Editing a minibinder against an ACT domain-containing protein

The target was an ACT domain-containing protein from Bacteroidales bacterium.

Target sequence: MLHQISIFIENKPGTLHETLGIIKQENLQIVASSISDTAEYGIYRVITQDPQAAYEALKKHSLTMIMSEVLAISLVNVVGTAADTISLFTQEGLNIEYLYSFMWHQNGILIMRTNDQDKAMEIVRKHQLHCLESADLKF

Starting binder: GPPQLTARRRGDEISILDEDGNEIDVRFEPVSDDVLRVEYRGYRYPVLVRDAPAEGEYSIAPKSRVDDQ

Folding the sequences together gives this model.
């Protein structure tokens, strides 16, 4: 699995820009990010090369944030679509809480958070899916 | 200004800790399935729930909407 940093963003003008400014100030390199928003707030989710160092650097600022584990599934050599890969988890009764994707070294990477990450890892092993770890994100 | 606080999650329970690590008695208000809110000293603190691991501590920062308007 990878470590992701999730940052709460107020749904006000300039708050995302302020958060991105802090990331730039700390010289953090973003591998991938996603924002989900509602009328009231957003959550900015970030993948970095060194998530522990990134968390400690960001902790110096007044941010509501958390580091958590997410599945990172490489779609290289996967027969079928991303939807076929996702269905492997939902067919076994997992609820997918969120997902997003990015390209890494010309391979599609699917980021997934489920309601039972231990069971999700067993599905990864059962189907011999390629799961990334932090060491795989070197530039 | 108002302090950063710590949220501590233990399974389905979330506690809020002050700067000294002491649990404080606060009311949790639901914003969504993903986010709760607490008020402390006139400031509102969002608390991430869905993104939080089942065990651990994490930073929460004041986002005052009451004191601004």
């Amino acid at each position: 699995m990878l470590h992701q940093i999730s940052i709460f963003i107020e749904n006000k003008p300039g708050t995302l820009h302020e958060t991105l400014g802090i990331i730039k100030q700390e010289n953090l390199q973003i591998v991938a990010s996603s924002i989900s928003d509602t009328a009231e707030y957003g959550i900015y989710r970030v993948i970095t090369q060194d998530p522990q160092a990134a968390y400690e650097a960001l902790k110096k600022h007044s941010l509501t944030m958390i580091m958590s584990e997410v599945l990172a599934i490489s779609l290289v050599n996967v027969v079928g679509t991303a939807a076929d890969t996702i269905s492997l988890f939902t067919q076994e009764g997992l609820n997918i809480e969120y997902l997003y994707s990015f390209m890494w070294h010309q391979n599609g990477i699917l980021i997934m958070r489920t309601n039972d990450q231990d069971k999700a890892m067993e599905i990864v092993r059962k189907h011999q899916l390629h799961c990334l770890e932090s060491a795989d994100l070197k530039f | 200004g108002p302090p950063q606080l710590t949220a501590r999650r233990r399974g389905d329970e979330i506690s809020i800790l002050d700067e000294d690590g002491n649990e404080i008695d606060v009311r949790f208000e639901p914003v969504s399935d993903d986010v709760l809110r607490v008020e402390y000293r006139g400031y509102r603190y969002p608390v991430l729930v869905r993104d939080a691991p089942a065990e651990g501590e994490y930073s929460i920062a004041p986002k005052s909407r009451v004191d601004d308007q």

Every structure and outcome here came from a computed prediction of the complex, and none was measured.

Design 1. The starting binder, as first parent, received D34L and Y58F. Its loop residue D34 had grazed target Y41 and I43, and strand residue Y58 had rested against target I66. For this variant, predicted affinity declined sharply. No reliable complex emerged to show whether the lost charge or the lost hydroxyl mattered more, and both edits were dropped.

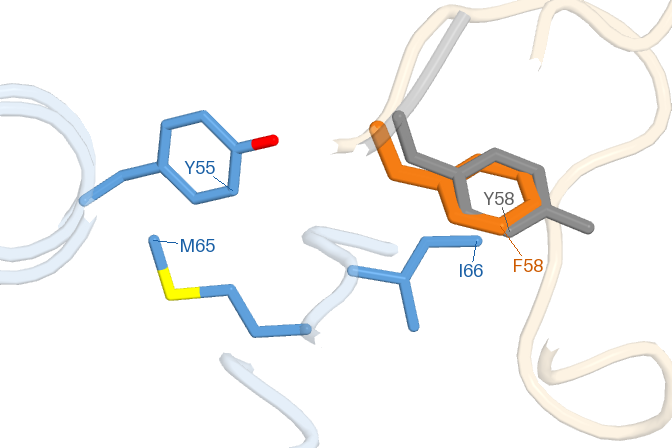
Y58F beside target Y55, M65 and I66, with the old side chain gray, the new one orange and target residues blue. Only one of the repeated predictions is pictured each time, with dashes for its possible hydrogen bonds; the discussion ignores those that don't recur across predictions.

Design 2. R37I replaced a strand arginine that had no lasting contact with the target. The design was flagged as probably tighter than the parent in the prediction, and became the new parent. I37 made no steady contact either. Elsewhere, binder D34 settled against target I43, the binder S64 backbone hydrogen-bonded to target E10, and binder P46 exchanged packing against target T64 for a backbone hydrogen bond. The benefit may have been indirect, since β-branched isoleucine suits a strand.

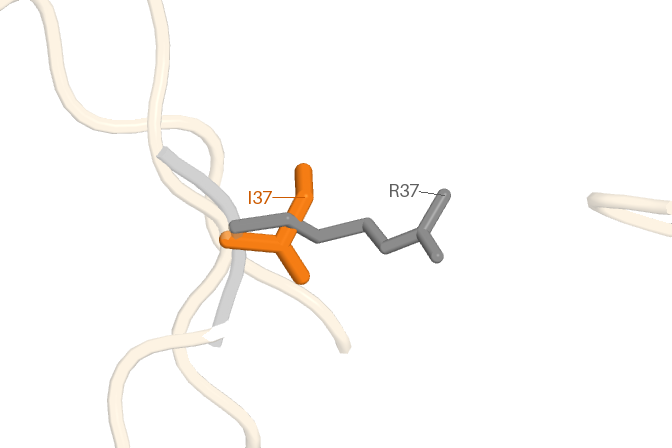
R37I, with no target residue near enough to draw.

Design 3. R50G removed a loop side chain that had lain against target E97, and Y58R replaced the ring on target I66. Carrying both, the modelled complex appeared far less stable than the parent, which was kept. The binder could not be placed with confidence. A floppier loop or a charge beside hydrophobic target I66 could have been responsible.

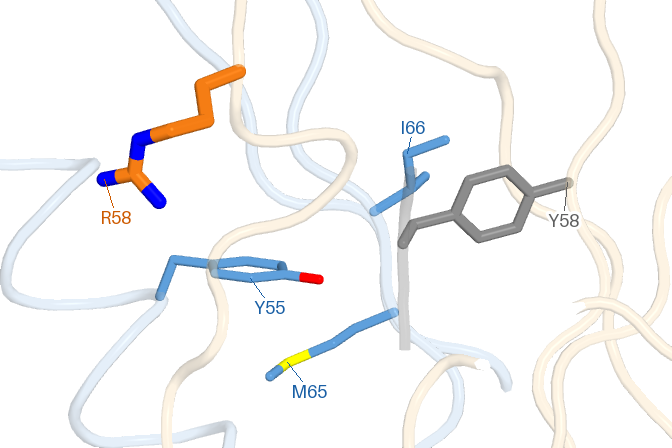
Y58R overlaid on the parent's pose, near target Y55, M65 and I66.

Design 4. D51E was paired with I60R. Binder D51, in a loop, had formed a salt bridge with target R45, a hydrogen bond to target S6 and a backbone hydrogen bond to target S68. Strand residue I60 had touched target T64. Predicted affinity after the edits stood far below the parent's, and they were discarded. No dependable pose resulted. Glutamate kept the charge but may have reached too far, or arginine may have fitted poorly at target T64.

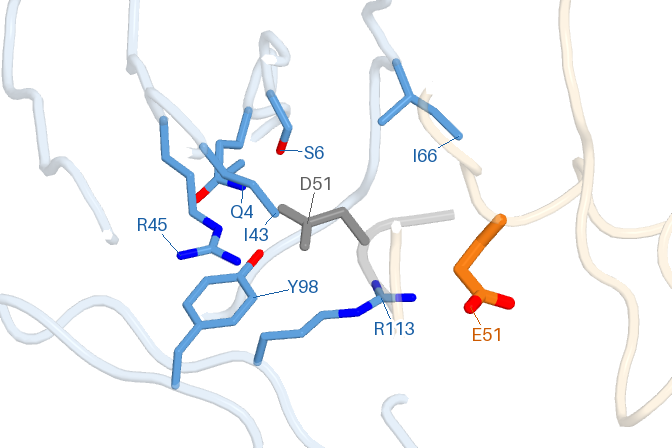
D51E overlaid on the parent's pose, among target residues including S6, R45 and Y98.

Design 5. R50Q and K63M neutralized two binder residues that had leaned on acidic partners, R50 on target E97 and strand residue K63 on target E10. With these swapped in, the binder ended up much weaker in the prediction and was set aside. Its placement was uncertain, though lost attraction to either glutamate was a plausible cause.

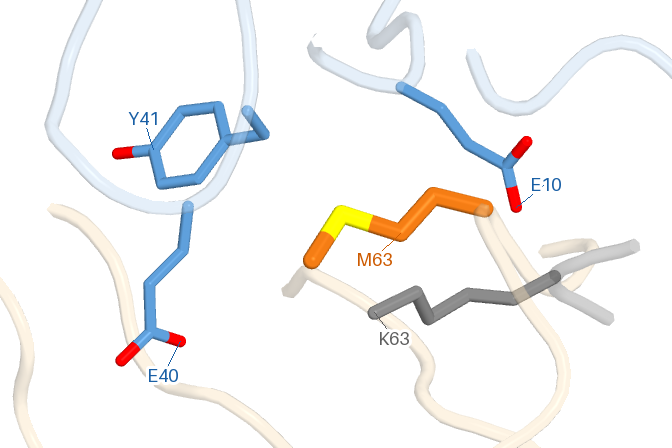
K63M near target E10, E40 and Y41.

Design 6. P2L and A61S changed two binder loop positions. P2 had made no consistent contact, while A61 had nestled against target S62 and L63, its backbone hydrogen-bonded to target T64. Predicted binding with the pair worsened greatly, so the parent stayed. No trustworthy contacts could be read, and the effect of a polar serine could not be separated from that of losing a rigid proline.

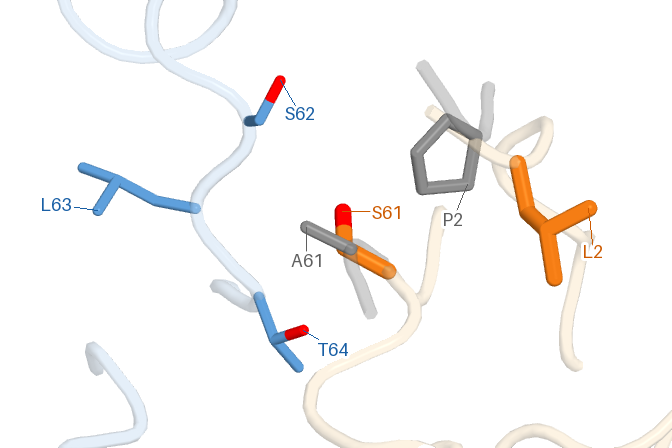
A61S and P2L, with target S62, L63 and T64.

Design 7. A61Y enlarged the alanine beside target S62 and L63, and K63I replaced the lysine on target E10. For this variant, predicted affinity improved, and it became the parent. Y61 kept the alanine's contacts, while I63 reached target F8 and Y41 as well as E10. Binder D34 gained a hydrogen bond to target S36 and a salt bridge with target R45. Binder I37 met target Y41 as binder S32 left it, and binder Q4 stopped packing against target S62. Fuller coverage of the two aromatic rings probably helped, but neither edit was tested alone.

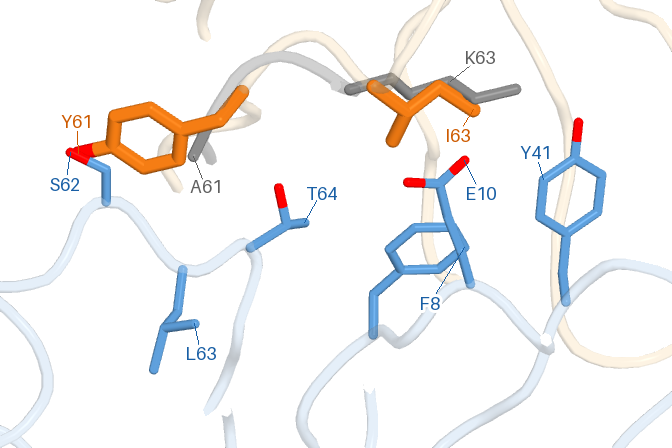
A61Y and K63I with target F8, E10, Y41, S62, L63 and T64.

Design 8. Y61S shrank the tyrosine lying against target S62 and L63. The prediction flagged it as probably far looser than the parent, and Y61 was retained. There was no credible pose. Since alanine had been tolerated here, small size was an unlikely explanation, and serine's polarity or backbone preferences seemed more likely.

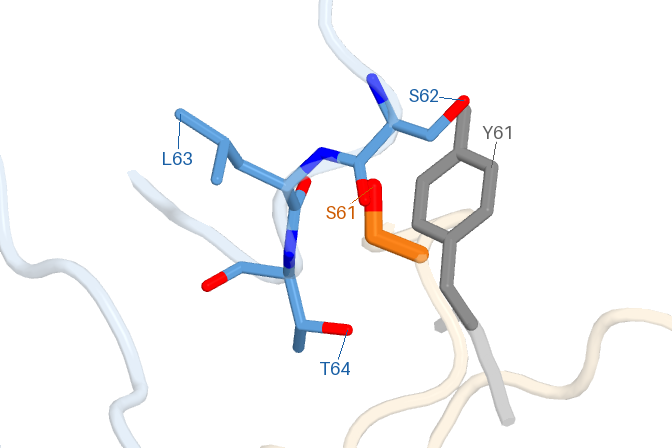
Y61S overlaid on the parent's pose, beside target S62, L63 and T64.

Design 9. V31A and G56V altered two binder strands. V31 had touched target Y41, and G56 had no regular partner. Carrying these edits, the modelled complex appeared more stable than the parent, and both went forward. A31 still touched target Y41, V56 made no steady contact, and binder P53 came to rest on target S68. The contacts explained little, although replacing glycine with valine may have steadied the strand.

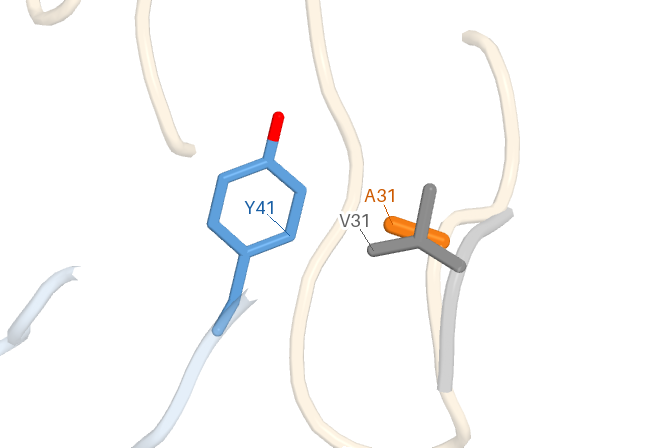
V31A beside target Y41.

Design 10. P53Q replaced the loop proline resting on target S68. Computed affinity after the edit stood far below the parent's, so proline stayed. No convincing bound arrangement was found. Proline restricts the backbone, and it may have shaped the loop that presented binder D51 to the target.

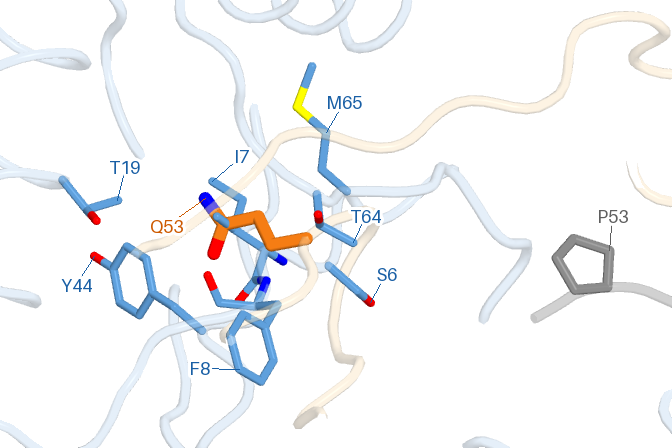
P53Q overlaid on the parent's pose, with target residues including S6, F8, T64 and M65.

Design 11. V35W and D51Y introduced two large rings. Strand residue V35 had sat against target F8 and Y41, and D51 had by now added a hydrogen bond to target Y98 and packing against target I66. With both swapped in, the binder was predicted to end up much weaker and was not kept. Its pose was unresolved. Crowding at either site or loss of the salt bridge to target R45 could account for this.

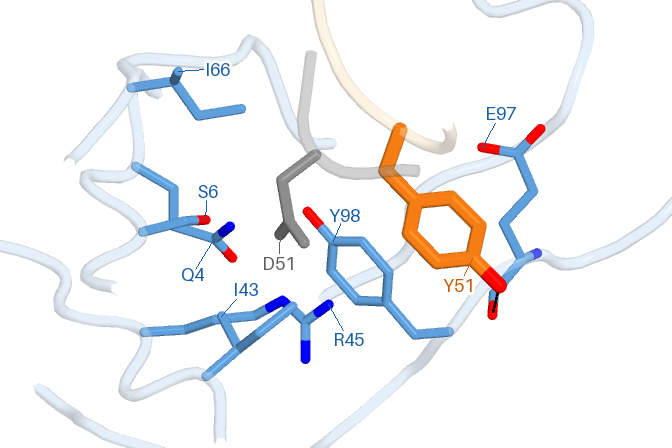
D51Y among target residues including S6, R45, I66 and Y98.

Design 12. A52K lengthened a loop residue that had only brushed target I66 and R113. Predicted binding with it worsened greatly, and alanine was kept. K52 packed against target I66 and made a backbone hydrogen bond to target R113, and binder D51 pressed against target Y98, but binder P53 lost target S68. A shifted loop, or a positive charge near target R113, may have outweighed the added contacts.

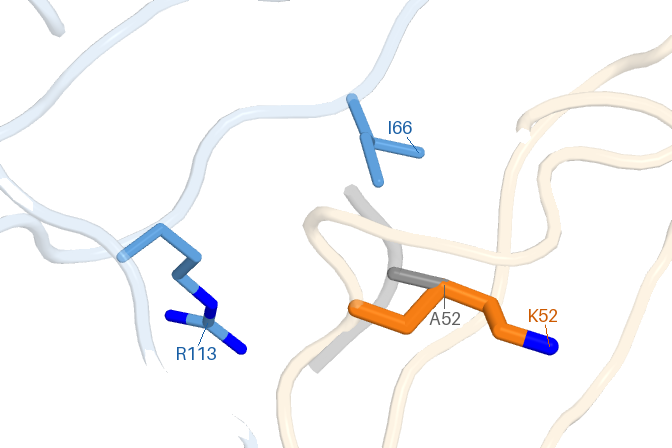
A52K beside target I66 and R113.

Design 13. Y58L and I60N changed one binder strand, where Y58 had covered target T64 and I66 and I60 had touched target T64. For this variant, expected affinity declined steeply, and the parent remained. No reliable interface was available to inspect. Either the lost ring or the polar asparagine might have weakened packing along the strand.

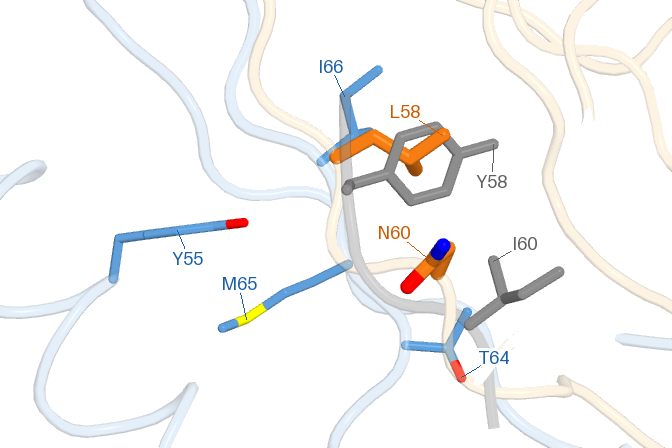
Y58L and I60N with target Y55, T64, M65 and I66.

Design 14. D51R reversed the charge facing target R45, and I63L reshaped the side chain on target F8, E10 and Y41. The design was flagged in the prediction as probably much looser than the parent, and was dropped. It had no well-defined pose. Repulsion between the arginines was the likelier cause, though leucine's part was not isolated.

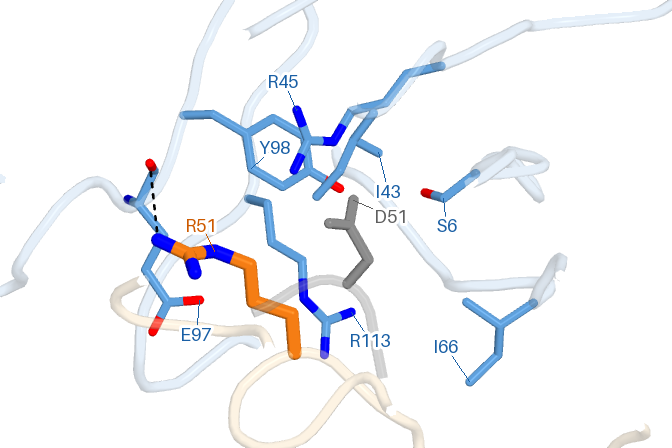
D51R among target residues including S6, R45, Y98 and R113.

Design 15. R50D and D51N moved the loop's negative charge back one position. R50 had lain against target E97 and hydrogen-bonded to its backbone, close to the like charge of target R45, while D51 had bonded to target S6, R45, S68 and Y98. Carrying the pair, the computed complex appeared far less stable than the parent, and neither edit was kept. D50 sat near negatively charged target E97, N51 contacted only target R113, and binder D34 lost target S36 and I43. The charge's exact position apparently mattered.

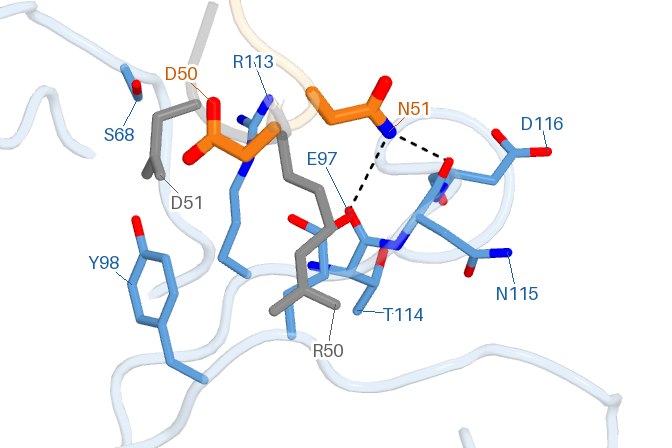
D51N and R50D with the parent overlaid on the new pose, near target residues including S68, E97, Y98 and R113.

Design 16. L48R replaced a strand leucine packed against target F8 and I66. Predicted affinity after this edit stood far beneath the parent's, and leucine stayed. The binder found no dependable position, probably because a long, charged side chain was ill suited to those two hydrophobic partners.

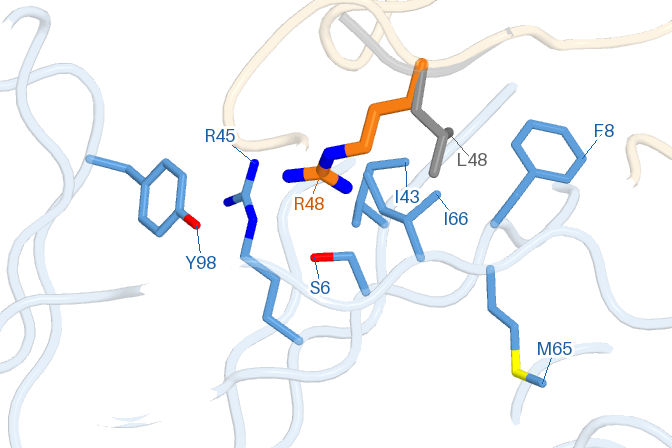
L48R overlaid on the parent's pose, among target residues including F8, R45 and I66.

Design 17. P46W enlarged a strand residue that had touched target F8 and T64. With tryptophan swapped in, the modelled binder ended up far weaker, and proline was retained. W46 lay against target F8, E40 and Y41. Binder S32 and D34 hydrogen-bonded to target Y41, but binder A31 lost that ring and D34 gave up target S36 and R45. The bulk seemed to have rearranged the interface at the cost of more useful contacts.

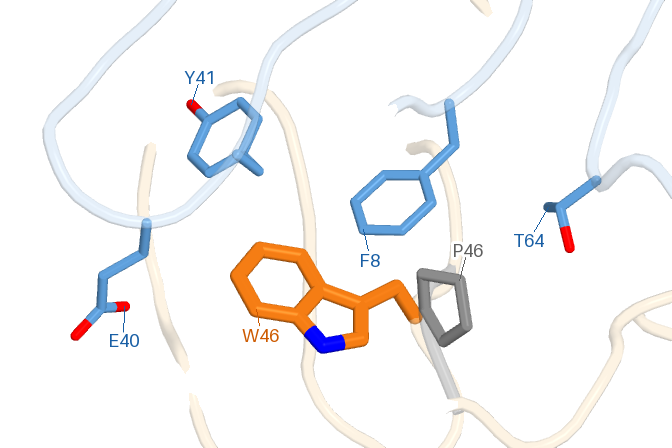
P46W with target F8, E40, Y41 and T64.

Design 18. R50Y replaced the arginine on target E97, and P53L the proline on target S68. Computed binding with these edits worsened severely, and both were discarded. The complex was too uncertain to read. Losing proline might have sufficed, as in design 10, but tyrosine could also have contributed.

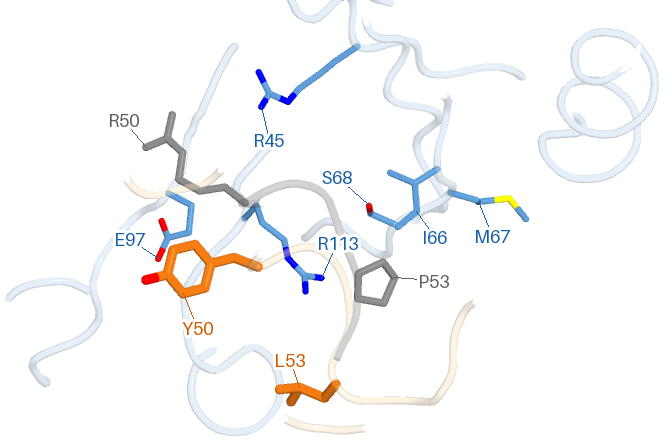
R50Y and P53L near target residues including R45, S68 and E97.

Design 19. I37V trimmed a strand side chain touching target Y41, and D51L replaced the aspartate bonded to target S6, R45 and Y98. For this variant, predicted affinity declined heavily, leaving the parent in place. No firm pose was obtained. Leucine's inability to make those polar bonds was the likely cause, although the shorter valine could not be excluded.

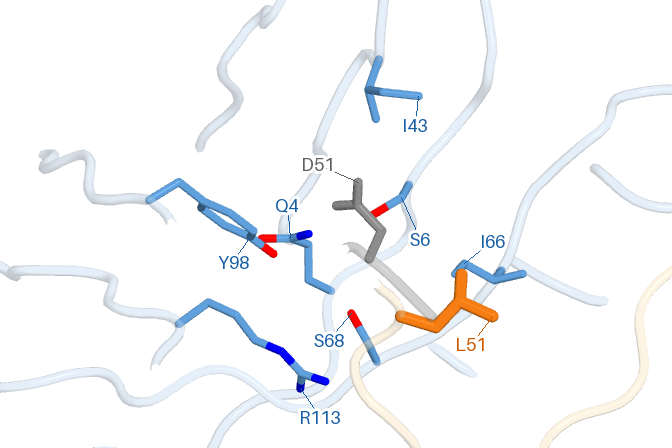
D51L overlaid on the parent's pose, among target residues including S6, I66, S68 and Y98.

The best overall was design 9, which carried V31A, R37I, G56V, A61Y and K63I. It had a confidently modelled interface and was predicted to bind far better than the starting binder.

Final binder: GPPQLTARRRGDEISILDEDGNEIDVRFEPASDDVLIVEYRGYRYPVLVRDAPAEVEYSIYPISRVDDQ

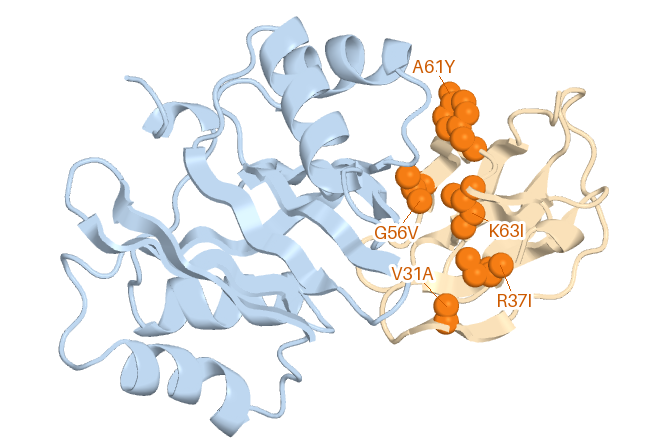
The whole final complex, with the target pale blue, the binder pale orange and side chains that differ from the start as orange spheres.

Against this target, the predictions favored small to medium nonpolar side chains around target F8 and Y41, supplied by binder A31, V35, I37, P46, L48 and I63. Binder L48 also covered target I66, while binder Y58, I60 and Y61 laid aromatic or aliphatic surfaces along target S62, L63, T64 and I66. The β-branched residues at binder positions 37 and 56 may have supported their strands.

The predictions also favored two aspartates facing target R45: binder D34, which hydrogen-bonded to target S36, and binder D51, which bonded to target S6, S68 and Y98. The surrounding binder loop fared best with R50 against target E97, a small A52 and a rigid P53. Every design that replaced R50 or D51 fared far worse, although each carried a second edit.

The clearest things to avoid, each predicted from a single binder edit, were tryptophan at 46, arginine at 48, lysine at 52, glutamine at 53 and serine at 61. New contacts did not by themselves improve predicted binding when they displaced existing ones.